The surface that the binder covers on FliT, a flagellar protein from Bacillaceae, is built mostly from helices, with one short loop. It mixes hydrophobic side chains with charged ones, many of them arginines.

The target sequence is: MTQVKDVYMATKKLWNHVRTPLPEDLDARDKYIVRMNTLLERRRRLLDEVGEVSEATAREQRYIREMFRMNQEIEQQMNEKRFALRSDYNWTKHRRTTGRKYKNPYDAGTPDGIFFDKKN

The starting binder sequence is: MEKKEKKDKKKKKKNYKKPDFLLGKFFKILLDLLDAEIAWLKKLFGDDEEGKELIKSAEQRKKRFIEKFQDFLDE

Modelled complex:
């Protein structure tokens, strides 16, 4: 049976990972993100296996409070790293816009709401 | 660095397409993090009236985050 401590330990591993800097090399960035995803999926699996915690012991409450603090720090770290990824995204987007001298199909009159992908 | 990078030549050729894929994957990971927090709140406080407000607040924070990120991608 998965315990609250197991989820805490998985959270700490993720917390340790995001404290390392995002690499500049695109291949290294991919591996960094893959590792982050692997750690998060492992934590998700452990969290799903934890039963109800309606009567958490004092120790369990402490682990849970620490996990919330670490989640906030993980979120902040990821938000800061997002801007570096955006810089690469804008470079790619700029190249594609510059390479298109003419709009492909003449769709300027079509409402964009019909063409949106719901899963972006 | 160049001594061990014989196989890197192949990989570098593919990387020019990855930035928008990496950003999308990063966004999904961040959403999964927020979902885990909401799941914890539901396990701890789901039947409590104050807990319901905490859960609503966390869900609204997630919703704002999604909206800001979609604006970020559209620029």
């Amino acid at each position: 049976m998965t315990q609250v401590k197991d989820v805490y330990m998985a959270t700490k591993k993720l917390w340790n990972h995001v404290r390392t800097p995002l690499p500049e090399d695109l291949d290294a960035r991919d591996k960094y993100i893959v590792r982050m995803n692997t750690l998060l999926e492992r934590r998700r699996r452990l969290l799903d296996e934890v039963g109800e915690v309606s009567e958490a012991t004092a120790r369990e409450q402490r682990y849970i409070r620490e996990m919330f603090r670490m989640n906030q720090e993980i979120e902040q770290q990821m938000n800061e790293k997002r801007f570096a990824l955006r810089s690469d995204y804008n470079w790619t987007k700029h190249r594609r816009t510059t390479g298109r001298k003419y709009k492909n199909p003449y769709d300027a009159g079509t409402p964009d709401g019909i063409f949106f992908d719901k899963k972006n | 660095m160049e001594k061990k990078e014989k196989k890197d030549k192949k990989k570098k050729k593919k990387n020019y397409k990855k930035p928008d894929f990496l950003l999308g994957k990063f966004f999904k990971i961040l959403l999964d993090l927020l979902d885990a927090e909401i799941a914890w709140l539901k396990k701890l406080f789901g039947d409590d009236e104050e807990g319901k407000e905490l859960i609503k607040s966390a869900e609204q924070r997630k919703k704002r985050f999604i909206e800001k990120f979609q604006d970020f991608l559209d620029e």

Every structure and binding outcome here is a computed prediction, and none has been measured. Each candidate is made from the best design so far and compared with it, beginning with the starting binder.

For L22K + A39W + F72Q, the predicted change in binding is a decrease. The mutations replace two hydrophobic side chains with polar ones and add a bulky tryptophan. Neither this candidate nor the starting binder can be placed reliably on the target, so contacts cannot explain the result. The starting binder is kept.

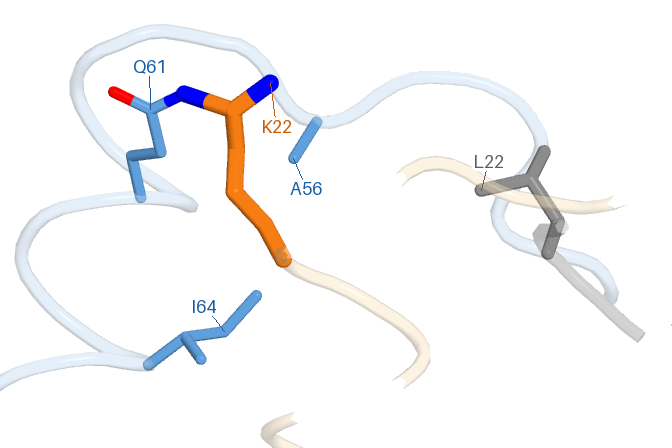
L22K near target A56, Q61 and I64, with the old binder laid onto the new pose; in close-ups the old side chain is gray, the new one orange and target residues blue. The close-ups each come from a single predicted structure, whose polar contacts are dashed; the discussion ignores those that don't recur across predictions.

When A36D is applied, binding is expected to strengthen greatly. Where the alanine version had no dependable placement, the aspartate in the binder's first helix forms a salt bridge with target R44 and rests against target L47. A negative charge facing this arginine plausibly helps fix the helix in position. This becomes the best design so far.

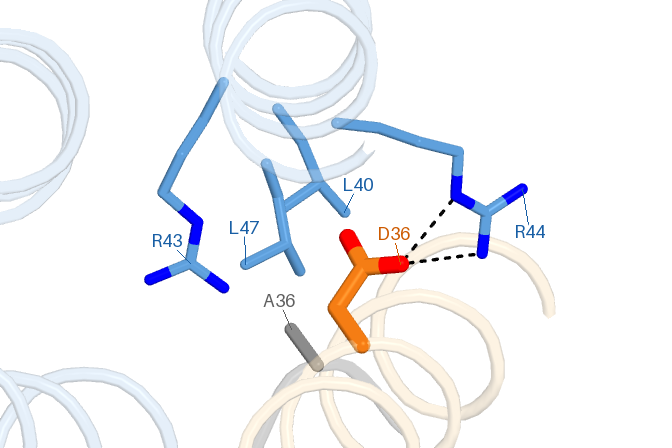
A36D with target L40, R43, R44 and L47.

With K4F + W40F + L44V, the binder is predicted to hold the target more tightly. Binder F40 keeps the tryptophan's contacts with target L47, M67 and F68, and trades V50 for I64. The shorter binder V44 keeps target I64 but leaves V53 and F68, while binder F4 makes no lasting contact. In the second helix, binder F65 gains target E75 and N79. Smaller side chains may let the binder sit better on this hydrophobic patch, although no mutation is tested alone. All three are carried forward.

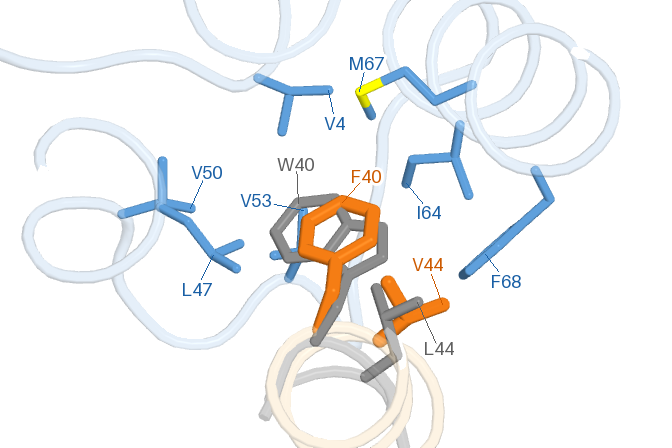
W40F + L44V with target L47, V50, V53, I64, M67 and F68.

The computed effect of L34N + D36E + F72M is a drop in binding. The longer binder E36 pairs with target R43 instead of R44, and as the pose shifts, binder D32 also loses its salt bridge to R44. Binder M72 gives up the phenylalanine's contact with target Y89 and meets R82, while position 34 only grazes the target either way. Keeping a charge may not be enough if its reach changes, though the cause could lie with the other mutations. The candidate is dropped.

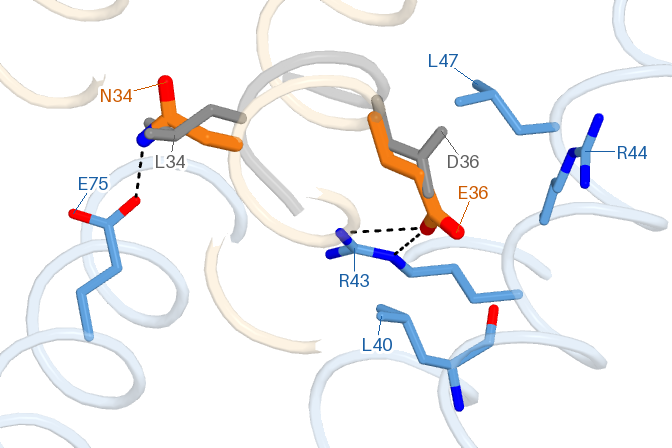
D36E + L34N with target L40, R43, R44, L47 and E75.

Under K18L, predicted binding stays about the same. The lysine has no stable partner in this design, whereas the leucine lies against target L26. The pose moves, however, and the binder's own E75 loses its salt bridge with target R86. The gain and loss may cancel, and the lysine stays.

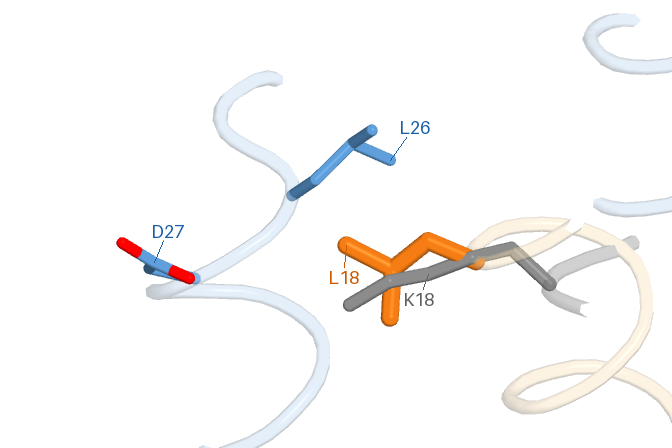
K18L with target L26 and D27.

L33I + D36Q + R61W is predicted to bind far more loosely. Binder Q36 hydrogen bonds to target R43 and the backbone of L40, but being neutral it cannot keep the salt bridge with R44. Binder W61 likewise gives up the arginine's salt bridge with target E75 and touches Y106 instead. Binder I33 exchanges target E75 for M36, and the shifted pose sheds other contacts on both helices. Losing the charge pairs is a likely cause, and none of these mutations is kept.

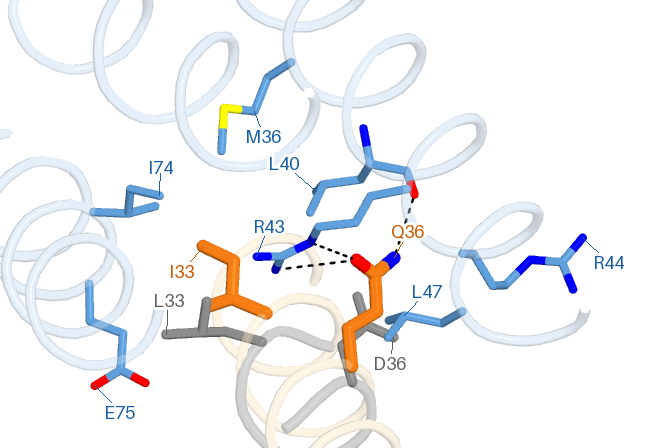
L33I + D36Q with target M36, L40, R43, R44, L47, I74 and E75, the old binder laid onto the new pose.

For L23H + F65R, the modelled change in binding is negligible. Binder H23 leaves target L85 and hydrogen bonds to R82. Binder R65 turns the phenylalanine's packing into a salt bridge with target E75 and a hydrogen bond to N79, but also brings a positive charge near target R82. The polar gains may be offset by that repulsion and the lost hydrophobic contact. The best design so far is unchanged.

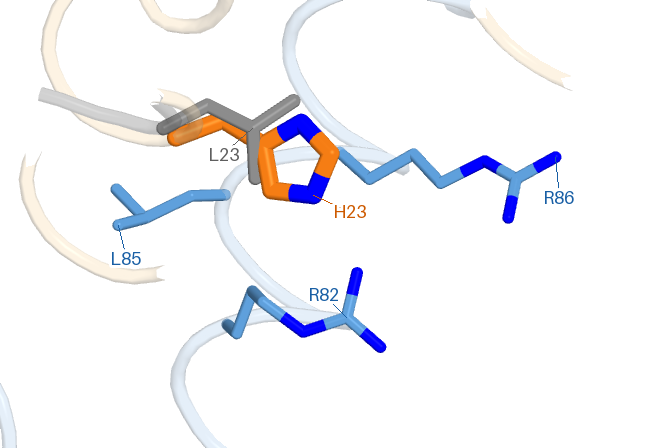
L23H with target R82, L85 and R86.

When L33F + F65Y is applied, the hold on the target is expected to strengthen. Binder F33 keeps the leucine's contacts with target L40, I74 and E75 and extends to L14, R43, N71 and M78. Binder Y65 preserves the ring's packing against target E75 and N79, and its hydroxyl adds a hydrogen bond to E75. The pose adjusts, bringing binder F45 against target F68. Fuller packing and the new hydrogen bond could each contribute, and both mutations are carried forward.

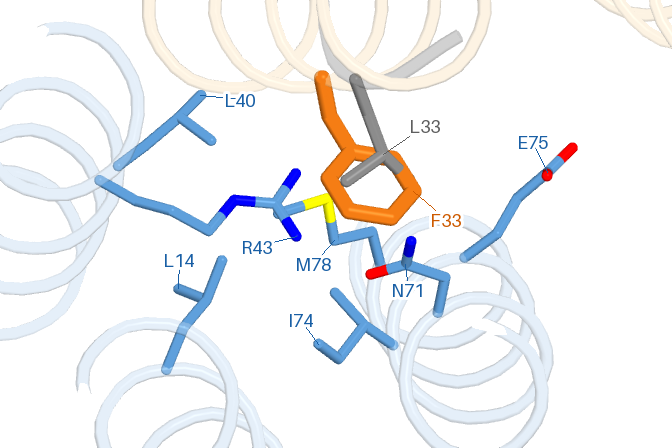
L33F with target L14, L40, R43, N71, I74, E75 and M78.

With K18R + P19L + I29L, the binder is predicted to bind much like the best design so far. Binder K18 now forms a salt bridge with target D27, which the arginine keeps while also touching target L26. Binder L19 meets target L26, D88 and Y89, where the proline only brushed the surface. Binder L29 adds target L40 to the isoleucine's M36 and N37. The added contacts bring no clear benefit, and the mutations are set aside.

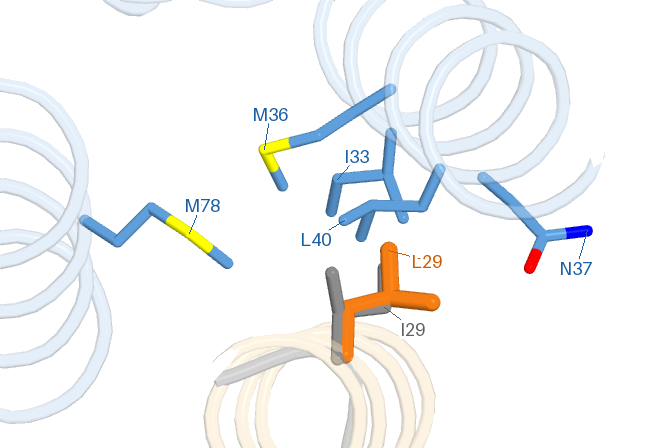
I29L with target I33, M36, N37, L40 and M78.

K18R + P19L alone also gives no clear change in predicted binding. Binder R18 again pairs with target D27, and binder L19 lies against target L26, D88, Y89 and T92. Comparison with the previous candidate suggests that isoleucine and leucine serve about equally at binder position 29, and that extra contact at this end of the helix counts for little. Neither mutation is adopted.

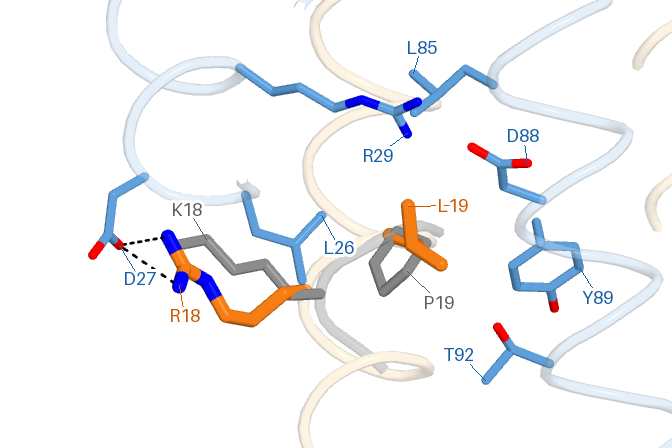
P19L + K18R with target L26, D27, D88, Y89 and T92.

Once P19S + F33V + E37H is introduced, binding is expected to remain about level. Binder V33 keeps only target L40, I74 and M78 from the ring's wider footprint, and binder S19 hardly reaches the target. Meanwhile, E37H removes a negative charge from beside target E75, and the histidine touches target F68 and hydrogen bonds to N71. Relief of that repulsion may make up for the lost packing, so a ring at position 33 does not appear indispensable. The candidate is not retained.

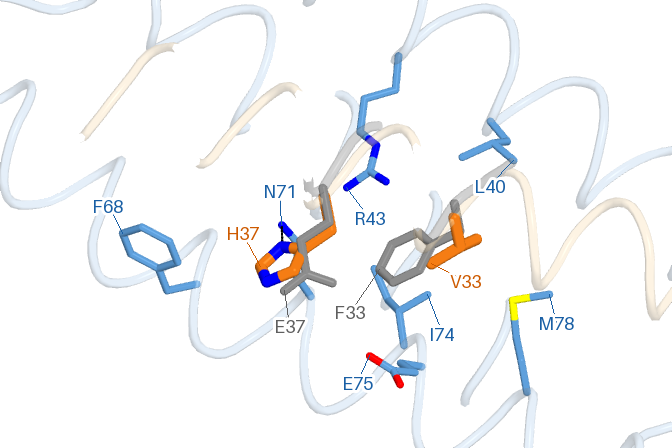
F33V + E37H with target L40, R43, F68, N71, I74, E75 and M78.

M1H + D8N + K11A is predicted to bind about as tightly as the best design so far. These positions lie in the binder's N-terminal loop and make no persistent contact before or after, which fits the result even though the pose moves. The original residues remain.

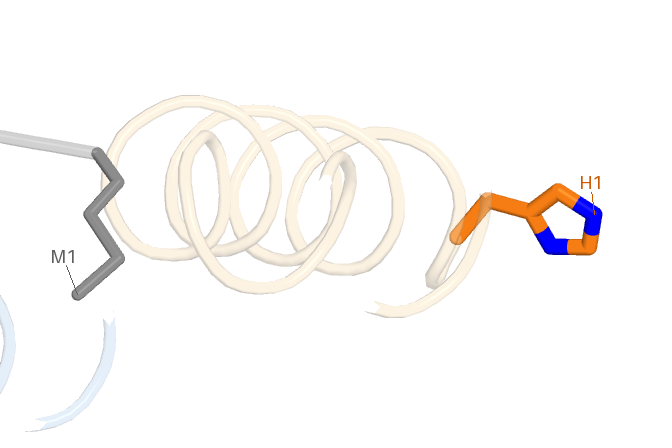
M1H, with the old binder laid onto the new pose and no target residue near enough to be drawn.

For L23D + I29F + Y65H, the predicted change is a loss of binding. Binder D23 gains a salt bridge with target R86 but leaves L85, and binder H65 keeps the hydrogen bond to target E75 without the tyrosine's packing against it. The bulkier binder F29 spreads onto target I33, L40 and M78. In the shifted pose, binder L22 and K25 lose target D30, and binder F26 loses M78. The ring may displace its neighbours, although its role is not isolated. These mutations are discarded.

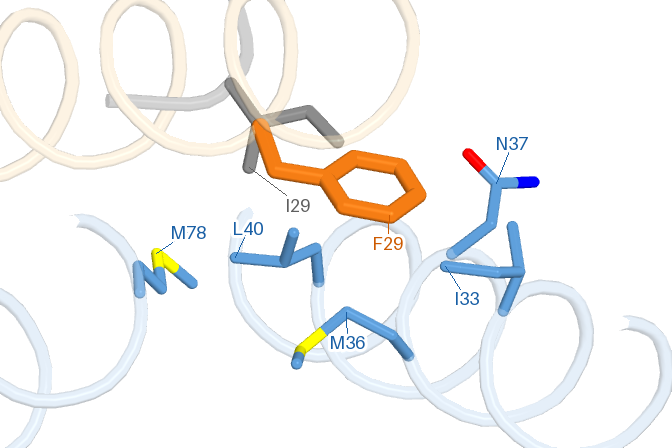
I29F with target I33, M36, N37, L40 and M78.

When Y16H is applied, modelled binding persists essentially unchanged. The tyrosine rests against target T92 and R96, while the smaller histidine finds no regular partner. This contact at the edge of the interface seems to contribute little. The tyrosine stays.

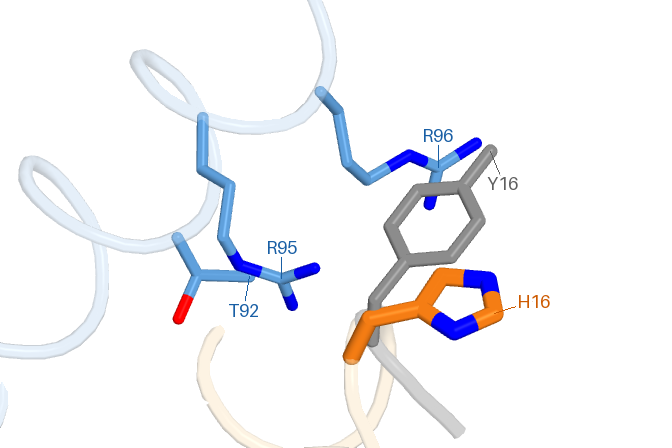
Y16H with target T92, R95 and R96.

With K11M + K68A + E75R, the binder is expected to bind about as well as before. Reversing the charge on the binder's last residue replaces a salt bridge to target R86 with a like-charge encounter. Binder A68 only skims target R82 and R86, and binder M11 stays clear of the target. A flexible chain end may accommodate the repulsion cheaply. Nothing is carried forward.

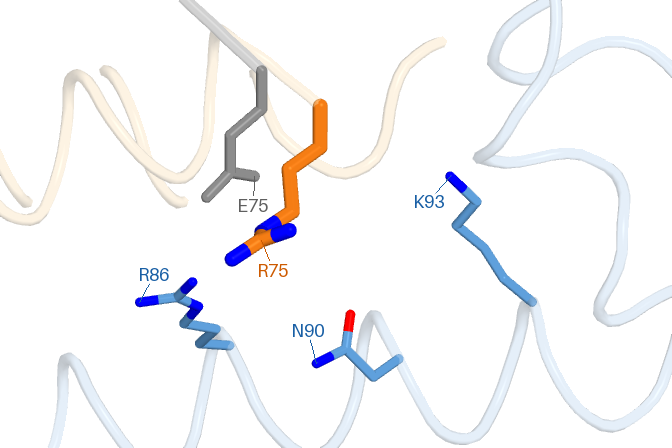
E75R with target R86, N90 and K93.

The computed effect of K12Y + K18H on binding is close to nil. Binder Y12 removes a positive charge near target R95 without making a lasting contact. Binder H18 loses the salt bridge with target D27 and only brushes T92 and R96. The changes may balance, or both may be too peripheral to matter. Both lysines are kept.

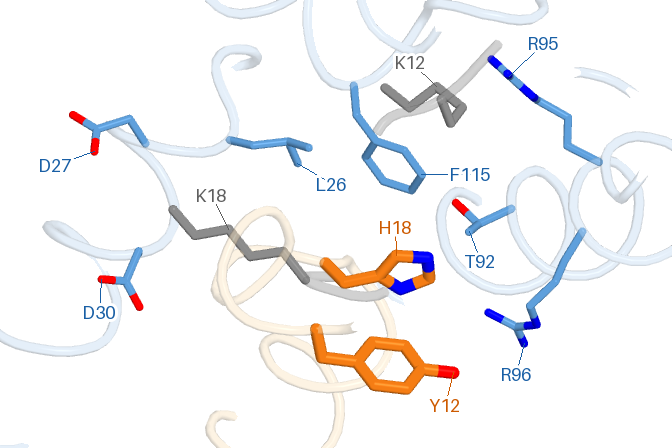
K18H + K12Y with target L26, D27, T92, R95 and R96.

Under F4E + D71N + E75S, predicted binding holds roughly steady. Binder positions 4 and 71 have no stable contact in either form, and binder S75 gives up the salt bridge with target R86. This again suggests that the terminal charge pair is dispensable, and that the phenylalanine at position 4 adds little. The candidate is not adopted.

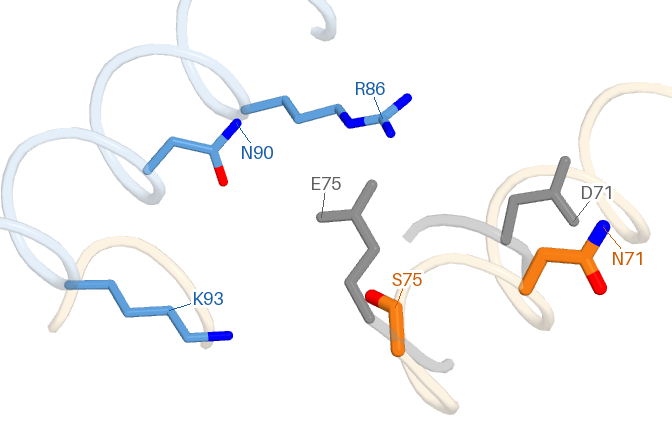
E75S + D71N with target R86, N90 and K93.

The best design overall carries K4F + L33F + A36D + W40F + L44V + F65Y. It is predicted to bind far better than the starting binder, with a confidently modelled interface.

Its sequence is: MEKFEKKDKKKKKKNYKKPDFLLGKFFKILLDFLDDEIAFLKKVFGDDEEGKELIKSAEQRKKRYIEKFQDFLDE

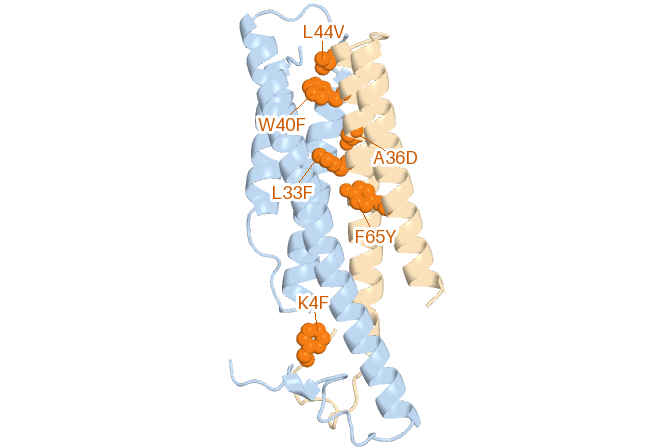
The final complex, with the target pale blue, the binder pale orange and side chains that differ from the start as orange spheres.

The predictions favor a binder whose first helix combines a well-placed charge with hydrophobic packing. The clearest preference is for aspartate at binder position 36, facing target R44 alongside binder D32. Phenylalanine at 40 and valine at 44, supported by L41 and F45, cover the patch formed by target L47, I64, M67 and F68. Position 33 suits a hydrophobic side chain against target L40, I74 and M78, with phenylalanine reaching furthest, though valine is tolerated in combination with other mutations. Binder F26 lies between target I33, M36, M78 and L85, but is never varied. On the second helix, the favored design presents arginine at 61 and tyrosine at 65 to target E75, and phenylalanine at 72 to target R86 and Y89.

The predictions argue against lengthening or neutralizing binder D36, removing the charge of R61, replacing F72, or putting a ring at 29 together with an aspartate at 23. Each of these warnings comes from combined mutations, so the individual costs are uncertain. Changes in the binder's N-terminal loop, at positions 16, 18 and 19, and at its last residue make little predicted difference, even when they add contacts.